User: The target is snaclec 5-like from Euacanthomorphacea, and the sequence may be one domain of it. Every structure discussed here is modelled, and every verdict on binding comes from computed interface scores, not from experiments.
Target sequence: MNDSAPPLILIRENKTWAEALDYCRENYNDLVSVYDRHIQGWAAEKAKLADSPYVWLGIRYTCTMGFWFWVGGQQPCYENWAQGKGTGDCEMSGAMERAGDSQWFSLSDAQRLNFICSNNTNVD
Starting binder, the first incumbent: DDDDEASREFVRRVYEKLEKYLREVLRADDELLASLRRASRRGREGLLEALVRVVIDYEAARSQGEDAERVDAIFIERLAEALAAYQ

Predicted structure:
């Protein structure tokens, strides 16, 4: 039980990244942005409960601008990519592995995975 | 401060890349491009986040196989709206 529990919600339904983004924006706030170690820890606890081997995060490689960014617009200063697995390409998004060290992998956004929504009130 | 400089550099890169895409790929008109350049110089709080959300929505629509011409037009419209709101 957490007195200041993070507002992260694991959705145990397999959706593409775009469908997961729409789901989170319609039902919560957004896909989770993991911009520091604290959020990483909370997201990892949720990911361990997933039915898929990875869960979608709110980080996407944009071919429009050619870099990774969080859906909330923050620069990804904090990173937890598995070694060699943060390589960007068109139509790639970041997912957190359910097992191991909960590191991030760049995966085709057409894959259908469980995902984590953030339910923060929109305070930036 | 190192965090401030890194943030300013990130902001500059986002605007540069977005302008390049609009000019070279979408052939956006000069008025939109000029508005984007003015916004980059002004550095209004919240604008970058708004623009990035517009880009995310655009790329999601493109990846879902929607009509590219319509998706591109909506993208341009949403960018212009965000820029106007933060004038």
């Amino acid at each position: 039980m957490n007195d200041s529990a993070p507002p992260l919600i694991l959705i145990r339904e397999n959706k593409t990244w775009a469908e997961a983004l729409d789901y989170c924006r319609e039902n919560y706030n957004d896909l989770v942005s993991v911009y520091d170690r604290h959020i990483q820890g909370w997201a990892a606890e949720k990911a361990k409960l997933a039915d898929s081997p990875y869960v979608w995060l709110g980080i996407r490689y944009t071919c429009t601008m050619g870099f990774w960014f969080w859906v909330g617009g923050q620069q990804p200063c904090y990173e937890n990519w598995a070694q060699g697995k943060g390589t960007g390409d068109c139509e790639m998004s970041g997912a957190m592995e359910r097992a191991g060290d909960s590191q991030w992998f760049s995966l085709s956004d057409a894959q259908r995975l469980n995902f984590i929504c953030s339910n923060n009130t929109n305070v930036d | 401060d190192d965090d401030d400089e890194a943030s300013r550099e990130f902001v500059r890169r986002v605007y540069e890349k977005l302008e390049k895409y609009l000019r070279e790929v979408l052939r956006a008109d000069d008025e939109l491009l000029a508005s984007l350049r003015r916004a980059s110089r002004r550095g209004r709080e919240g604008l970058l986040e708004a623009l990035v959300r517009v880009v995310i929505d655009y790329e999601a629509a493109r990846s879902q196989g929607e009509d590219a011409e319509r998706v591109d037009a909506i993208f341009i419209e949403r960018l212009a709206e965000a820029l106007a709101a933060y004038q």
The first step pairs two mutations, K17L in helix 1 and V55W in helix 3. True or false: together they would cost the binder some of its predicted binding to the target.

Advisor: In the incumbent, the binder's Lys17 lies against the target's Met65 and Phe67, and its Val55 also meets Met65. True, some binding is predicted to be lost, so the incumbent stays. The model settles on no dependable placement for the new side chains, so their contacts can't be read. One possible reason is that tryptophan is much bulkier than valine and may not fit beside Met65, but the pair doesn't show which mutation does the harm.

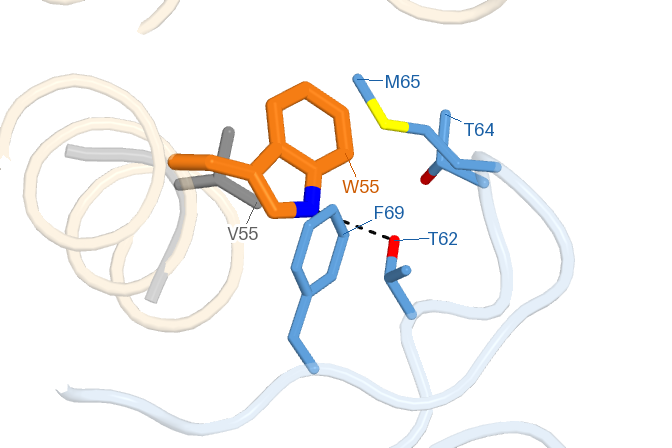
Close-up of V55W, with the old side chain in gray, the new one in orange and the target's Thr62, Thr64, Met65 and Phe69 in blue. In every panel, a dashed line is a polar contact in that particular model; the description keeps to bonds found in a majority of the models.

User: Next, Y58A and E59L, neighbors in helix 3. Would this pair tighten or loosen the predicted grip on the target?

Advisor: Tyr58 only grazes the target's Thr64. Glu59 does far more: it forms a salt bridge with Arg60, hydrogen bonds to Thr62 and Thr64, and another to the backbone of Thr64. The pair is predicted to loosen the grip, and by a large margin, so the incumbent stays. Again the mutant has no trustworthy pose. Leucine has no charge to offer Arg60 and can't hydrogen bond through its side chain, which probably matters, though Y58A came along with it.

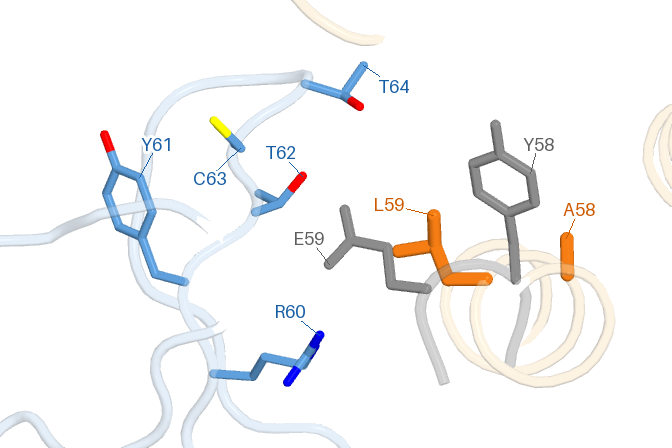
Close-up of Y58A and E59L, with the target's Arg60, Tyr61, Thr62, Cys63 and Thr64.

User: If I introduce D1S at the very start of the chain, does predicted binding go down?

Advisor: Asp1 sits in a loop and has no steady contact with the target. Predicted binding holds about steady, and the incumbent stays. Ser1 finds no steady contact either, which fits a position that plays little part in the interface.

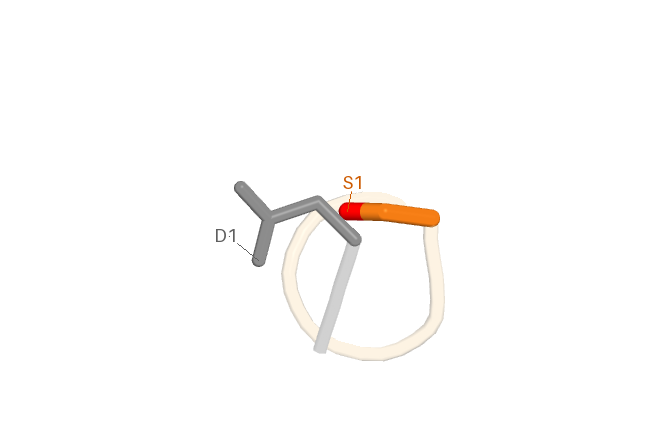
Close-up of D1S, where no target residue is near enough to be drawn.

User: How does the E49K variant compare with the incumbent in predicted affinity? This one reverses a charge in helix 3.

Advisor: Glu49 rests against the target's Gly72. The variant is predicted to outperform the incumbent and takes its place. Lys49 now forms a salt bridge with the target's Asp30, and the binder's Phe10 gains contact with Phe69. The likely reason is charge: a positive side chain suits a spot near an aspartate better than a negative one does.

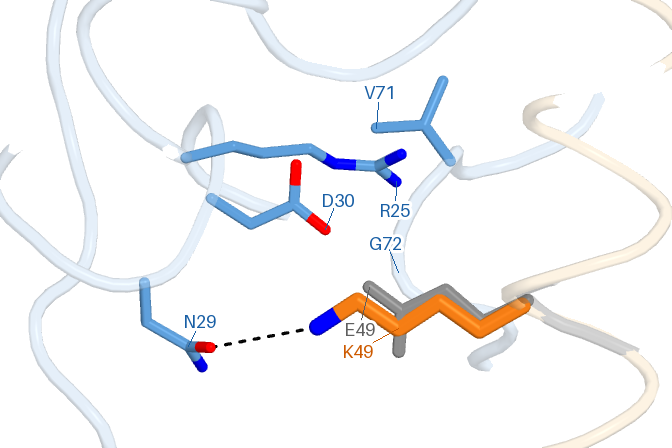
Close-up of E49K, with the target's Arg25, Asn29, Asp30, Val71 and Gly72.

User: With Lys49 in place, what do F10Y and K17R, both in helix 1, do to the predicted affinity?

Advisor: Phe10 touches the target's Phe67, Phe69, Gln75 and Pro76, while Lys17 lies along Met65 and Phe67. Nothing meaningful changes in the prediction, and the incumbent stays. Tyr10 keeps Phe67 and Gln75 but loses the other two. Arg17 keeps both of its neighbors, and its side chain adds a hydrogen bond to the backbone of Met65. Both swaps are conservative, aromatic for aromatic and positive for positive, which may be why so little moves.

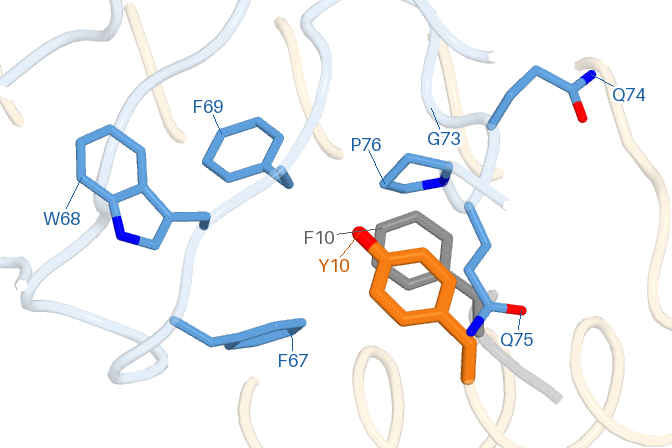
Close-up of F10Y, with the target's Phe67, Trp68, Phe69, Gly73, Gln74, Gln75 and Pro76.

User: Staying in helix 1, do F10I and R13L together reduce how well the binder is predicted to hold on?

Advisor: Phe10 has the four neighbors just described, and Arg13 has no steady contact with the target. The predicted hold is about the same, so the incumbent stays. Ile10 only skims Phe67, Gly73, Gln75 and Pro76, whereas Leu13 settles against Phe67. A weaker contact at 10 may be offset by a new greasy one at 13, but the two effects can't be separated here.

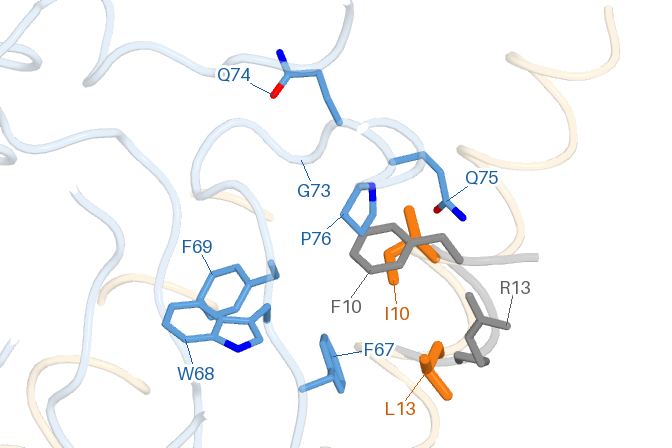
Close-up of F10I and R13L, with the target's Phe67, Trp68, Phe69, Gly73, Gln74, Gln75 and Pro76.

User: True or false: L18H, another helix 1 change, would cost the binder some of its predicted binding.

Advisor: Leu18 sits against the target's Met65. True, binding is predicted to drop, and the incumbent stays. His18 still touches Met65, and its side chain even hydrogen bonds to that residue's backbone, but the whole pose shifts. Phe10, Val14 and Lys17 each lose a contact, while new ones form elsewhere. A polar ring is probably a poorer partner for Met65 than a greasy leucine.

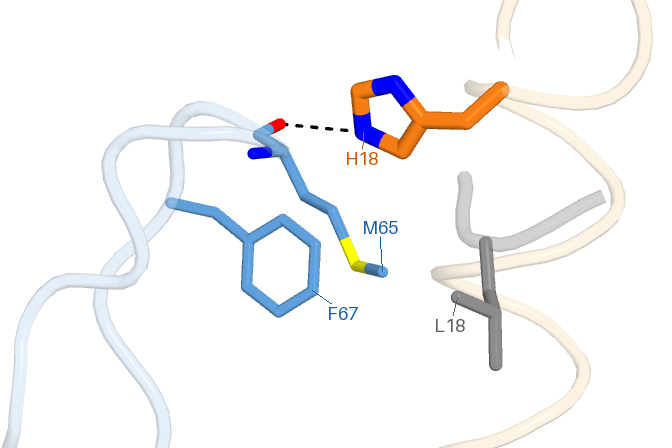
Close-up of L18H, with the target's Met65 and Phe67.

User: Would V52L, in helix 3, tighten or loosen the predicted grip?

Advisor: Val52 lies against the target's Phe69 and Val71. The grip is predicted to tighten, by a large margin, and this variant becomes the incumbent. Leu52 stays on Phe69, but its contact with Val71 is gone, as is Phe10's with Phe69. A larger greasy side chain plausibly suits an aromatic neighbor, yet the contacts alone don't explain so big a gain.

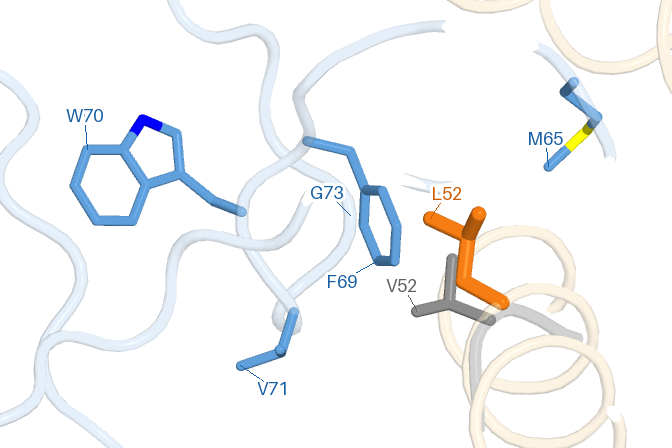
Close-up of V52L, with the target's Met65, Phe69, Trp70, Val71 and Gly73.

User: If I introduce A6L in helix 1 and R53Y in helix 3, does predicted binding go down?

Advisor: Ala6 just brushes the target's Gln75. Arg53 forms a salt bridge with Asp22 but also lies close to Arg25, which carries the same charge. Predicted binding is about level, and the incumbent stays. Leu6 does no more than Ala6 did. Tyr53 hydrogen bonds to Asp22 and rests on Leu21 and Arg25. It may be trading a salt bridge for relief from the like charge, with little net effect.

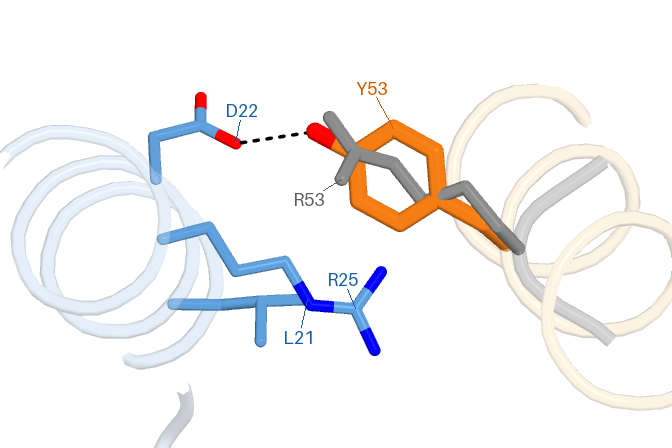
Close-up of R53Y, with the target's Leu21, Asp22 and Arg25.

User: How does E59Q compare with the incumbent in predicted affinity? The side chain barely changes size.

Advisor: Glu59 holds a salt bridge with the target's Arg60, hydrogen bonds to Thr62 and Thr64, and further ones to the backbone of Cys63 and Thr64. The variant is predicted to fall far short, so the incumbent stays. Gln59 still bonds to Thr62 and to the backbone of Tyr61, but the salt bridge and the bonds to Thr64 are gone. Since glutamine is close to glutamate in size but neutral, the negative charge itself appears to matter.

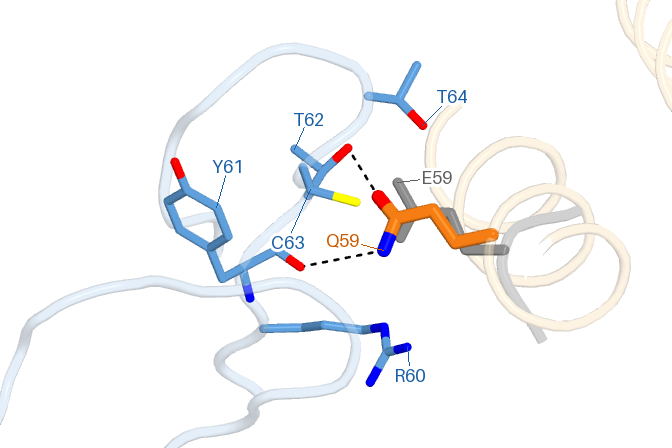
Close-up of E59Q, with the target's Arg60, Tyr61, Thr62, Cys63 and Thr64.

User: What do D1S and R13L do together to the predicted affinity?

Advisor: Neither Asp1 nor Arg13 has a steady contact with the target. The pair is predicted to raise affinity and becomes the incumbent. Ser1 still touches nothing steadily, while Leu13 reaches Phe67, greasy against aromatic. That makes R13L the likelier source, especially as D1S alone changed little on the starting design, but R13L hasn't been tested alone.

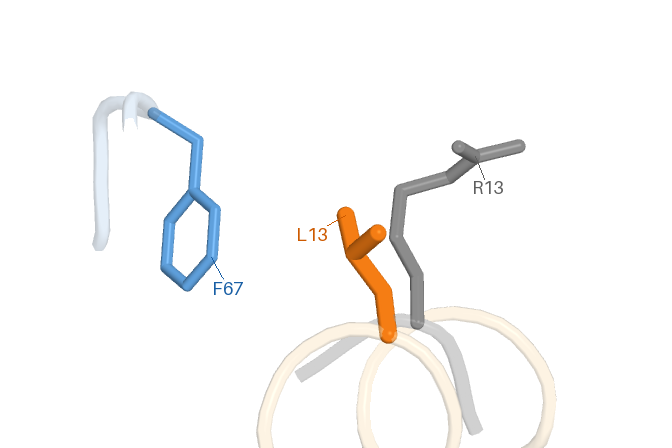
Close-up of R13L, with the target's Phe67.

User: Does E59I reduce how well the binder is predicted to hold the target?

Advisor: Glu59 still has its salt bridge to Arg60 and its hydrogen bonds around Thr62, Cys63 and Thr64. Yes, the predicted hold is greatly reduced, and the incumbent stays. Ile59 touches Thr62 and Phe69, and the pose shifts, with contacts both won and lost in helix 1. Greasy contact seems unable to replace the charge and hydrogen bonds.

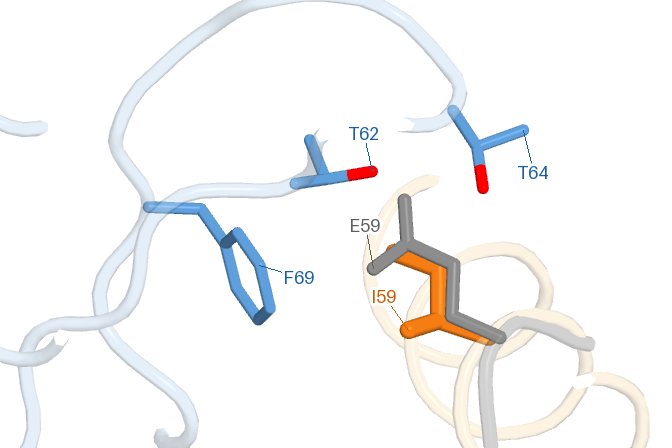
Close-up of E59I, with the target's Thr62, Thr64 and Phe69.

User: True or false: adding L52W to that same E59I would cost the binder some of its predicted binding.

Advisor: Leu52 sits against the target's Phe69, and Glu59 has the polar network already described. True, and the predicted loss is large, so the incumbent stays. Trp52 gains ground, meeting Phe67, Phe69 and Gly73, while Ile59 again finds only Thr62 and Phe69. The extra aromatic contact doesn't rescue the design. Losing Glu59 probably dominates, though L52W has no test of its own.

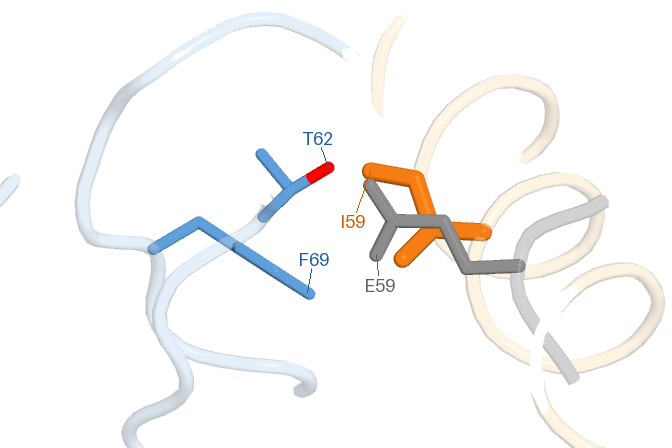
Close-up of E59I, made together with L52W, with the target's Thr62 and Phe69.

User: Would D2N in helix 1 with A60L in helix 3 tighten or loosen the predicted grip?

Advisor: Neither Asp2 nor Ala60 has a steady contact with the target. Neither, most likely: the prediction is about the same, and the incumbent stays. Asn2 remains out of contact, and Leu60 only skims Ala18, Arg60 and Asp109. Such glancing contact would be expected to add little.

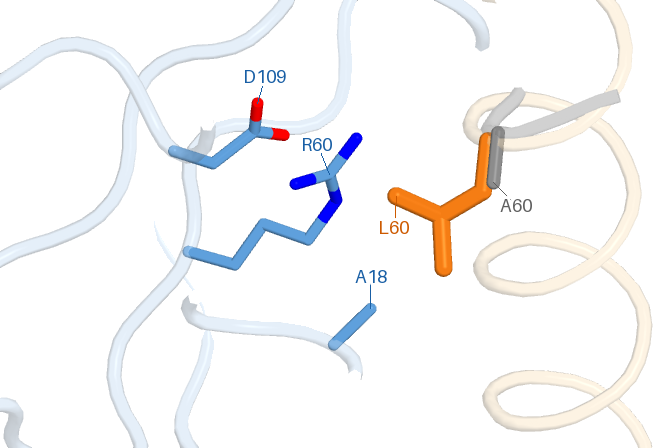
Close-up of A60L, with the target's Ala18, Arg60 and Asp109.

User: If I introduce L52Y and E59L, does predicted binding go down?

Advisor: Leu52 meets the target's Phe69, and Glu59 holds Arg60 and the threonines. Yes, it is predicted to drop, and the incumbent stays. Tyr52 leaves Phe69 for Gly73 and Gln75. Leu59 packs among Thr62, Met65, Phe67 and Phe69, and the pose shifts. Even with four neighbors, an uncharged residue at 59 can't pair with Arg60, which may be the main cost, but L52Y could contribute.

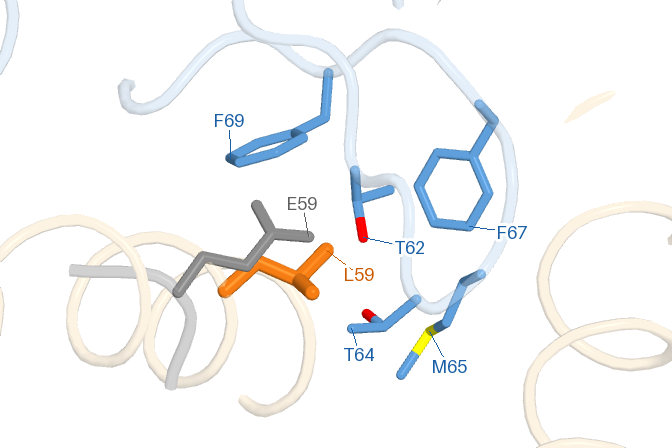
Close-up of E59L, made together with L52Y, with the target's Thr62, Thr64, Met65, Phe67 and Phe69.

User: How does a variant with R53W and E59Y compare with the incumbent in predicted affinity?

Advisor: Arg53 rests on the target's Leu21 and bridges to Asp22, with the like-charged Arg25 close by. Glu59 keeps its usual network. The variant is predicted to fall far short, so the incumbent stays. No reliable pose emerges, so the new contacts are unknown. Two bulky aromatics replace two charged residues, and the loss of Glu59's charge is a likely part of the problem.

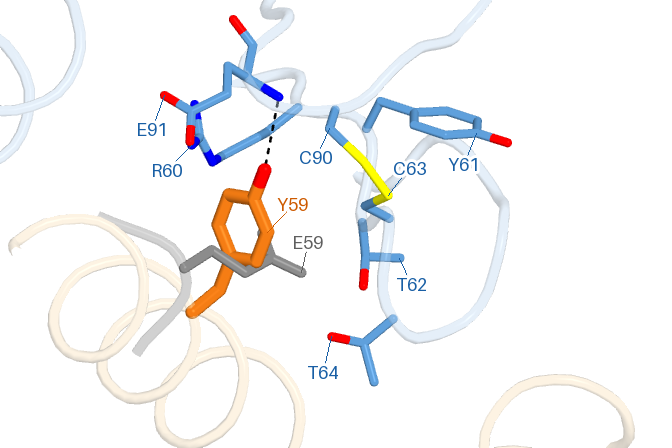
Close-up of E59Y, with the target's Arg60, Tyr61, Thr62, Cys63, Thr64, Cys90 and Glu91.

User: What does R53D, paired with A60L, do to the predicted affinity?

Advisor: Arg53 has the same mixed surroundings, Asp22 in its favor and Arg25 against it, and Ala60 has no steady contact. The pair is predicted to raise affinity and becomes the incumbent. Asp53 now forms a salt bridge with Arg25, and Leu60 settles on Ala18. Some contacts disappear, including Lys49's salt bridge with Asp30. Turning a like-charge clash into an attraction is a plausible reason, but the pair doesn't divide the credit.

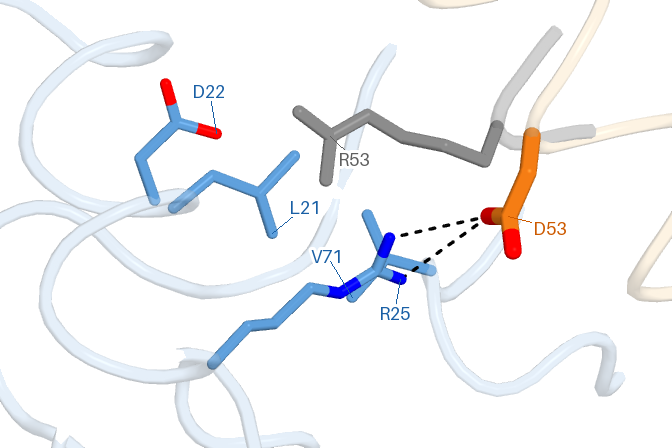
Close-up of R53D, with the target's Leu21, Asp22, Arg25 and Val71.

User: Do I56M and E59S, both in helix 3, reduce how well the binder is predicted to hold on?

Advisor: Ile56 lies against the target's Trp17 and Phe69, and Glu59 has its salt bridge and hydrogen bonds. Yes, the predicted hold is reduced, and the incumbent stays. Met56 keeps Phe69 but swaps Trp17 for Leu21. Ser59 keeps only Arg60, through a hydrogen bond and simple contact. Serine is short and uncharged, which may explain much of the loss, though I56M may share in it.

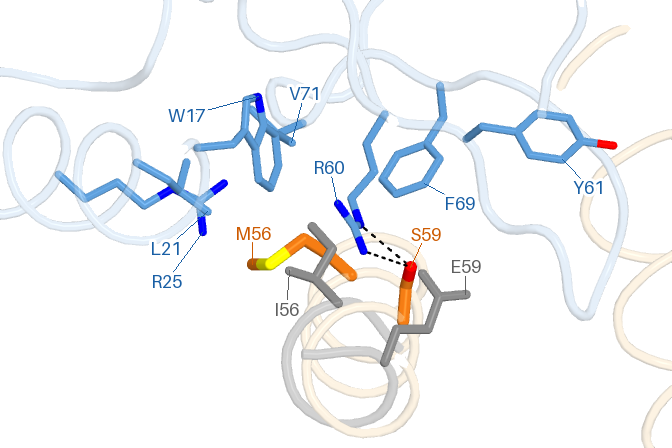
Close-up of I56M and E59S, with the target's Trp17, Leu21, Arg25, Arg60, Tyr61, Phe69 and Val71.

User: True or false: L18N with V55S would cost the binder some of its predicted binding.

Advisor: Leu18 and Val55, on helices 1 and 3, both sit against the target's Met65. True, binding is predicted to fall, and the incumbent stays. Asn18 still touches Met65, but Ser55 merely grazes it and Thr64. A few contacts appear elsewhere without making up the difference. Two polar side chains probably suit greasy Met65 less well, though their shares can't be told apart.

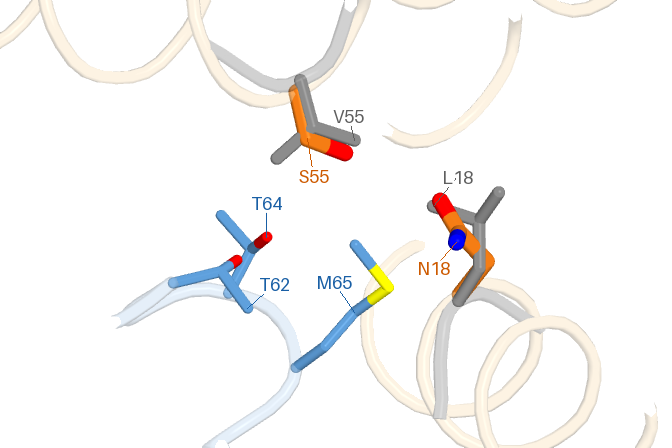
Close-up of L18N and V55S, with the target's Thr62, Thr64 and Met65.

User: So which design is the best overall, and how far has it come?

Advisor: It is the incumbent set by R53D with A60L. It differs from the start by D1S, R13L, E49K, V52L, R53D and A60L, and is predicted to bind far better.
Final binder: SDDDEASREFVRLVYEKLEKYLREVLRADDELLASLRRASRRGREGLLKALLDVVIDYELARSQGEDAERVDAIFIERLAEALAAYQ

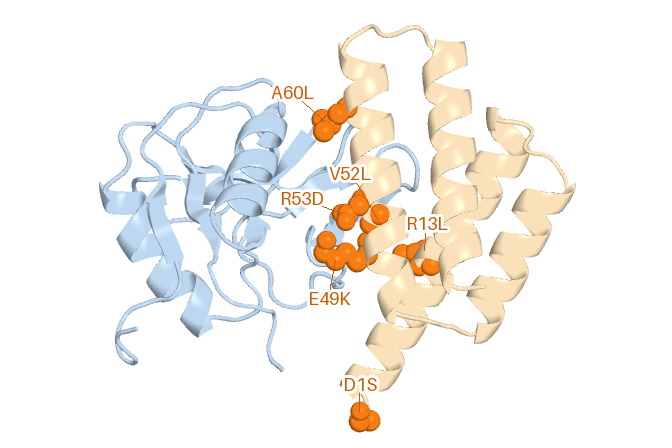
The whole final complex, with the target in pale blue, the binder in pale orange and the side chains that differ from the start as orange spheres.

User: What does this target want from a binder?

Advisor: The predictions favor, above all, a glutamate at 59. It pairs with the target's Arg60 and hydrogen bonds around Thr62, Cys63 and Thr64. Every replacement tried there, whether greasy, aromatic, short and polar or simply neutral, came with a predicted loss, and glutamine and isoleucine did so alone.

Around that anchor, the target's Met65, Phe67 and Phe69 call for greasy side chains. Leucine at 52 is the clearest gain, and leucine at 18 is better kept than histidine. Leucine at 13 probably helps by meeting Phe67. Valine at 55 and isoleucine at 56 look worth keeping, though their replacements were only tested in pairs. Position 10 seems more tolerant: tyrosine or isoleucine there, each alongside another mutation, left the prediction about level.

Charge needs matching to the neighbors. Lysine at 49 improved on glutamate, although its salt bridge with Asp30 is absent from the final model, where it sits near Gly72 and Arg25. Aspartate at 53 answers Arg25 and probably helps, but it arrived with leucine at 60, which touches Ala18. Position 1 has no steady contact and seems to matter little.

What to avoid, then, is removing the negative charge at 59, putting polar groups against Met65, and counting on extra greasy or aromatic contact to make up for a lost salt bridge.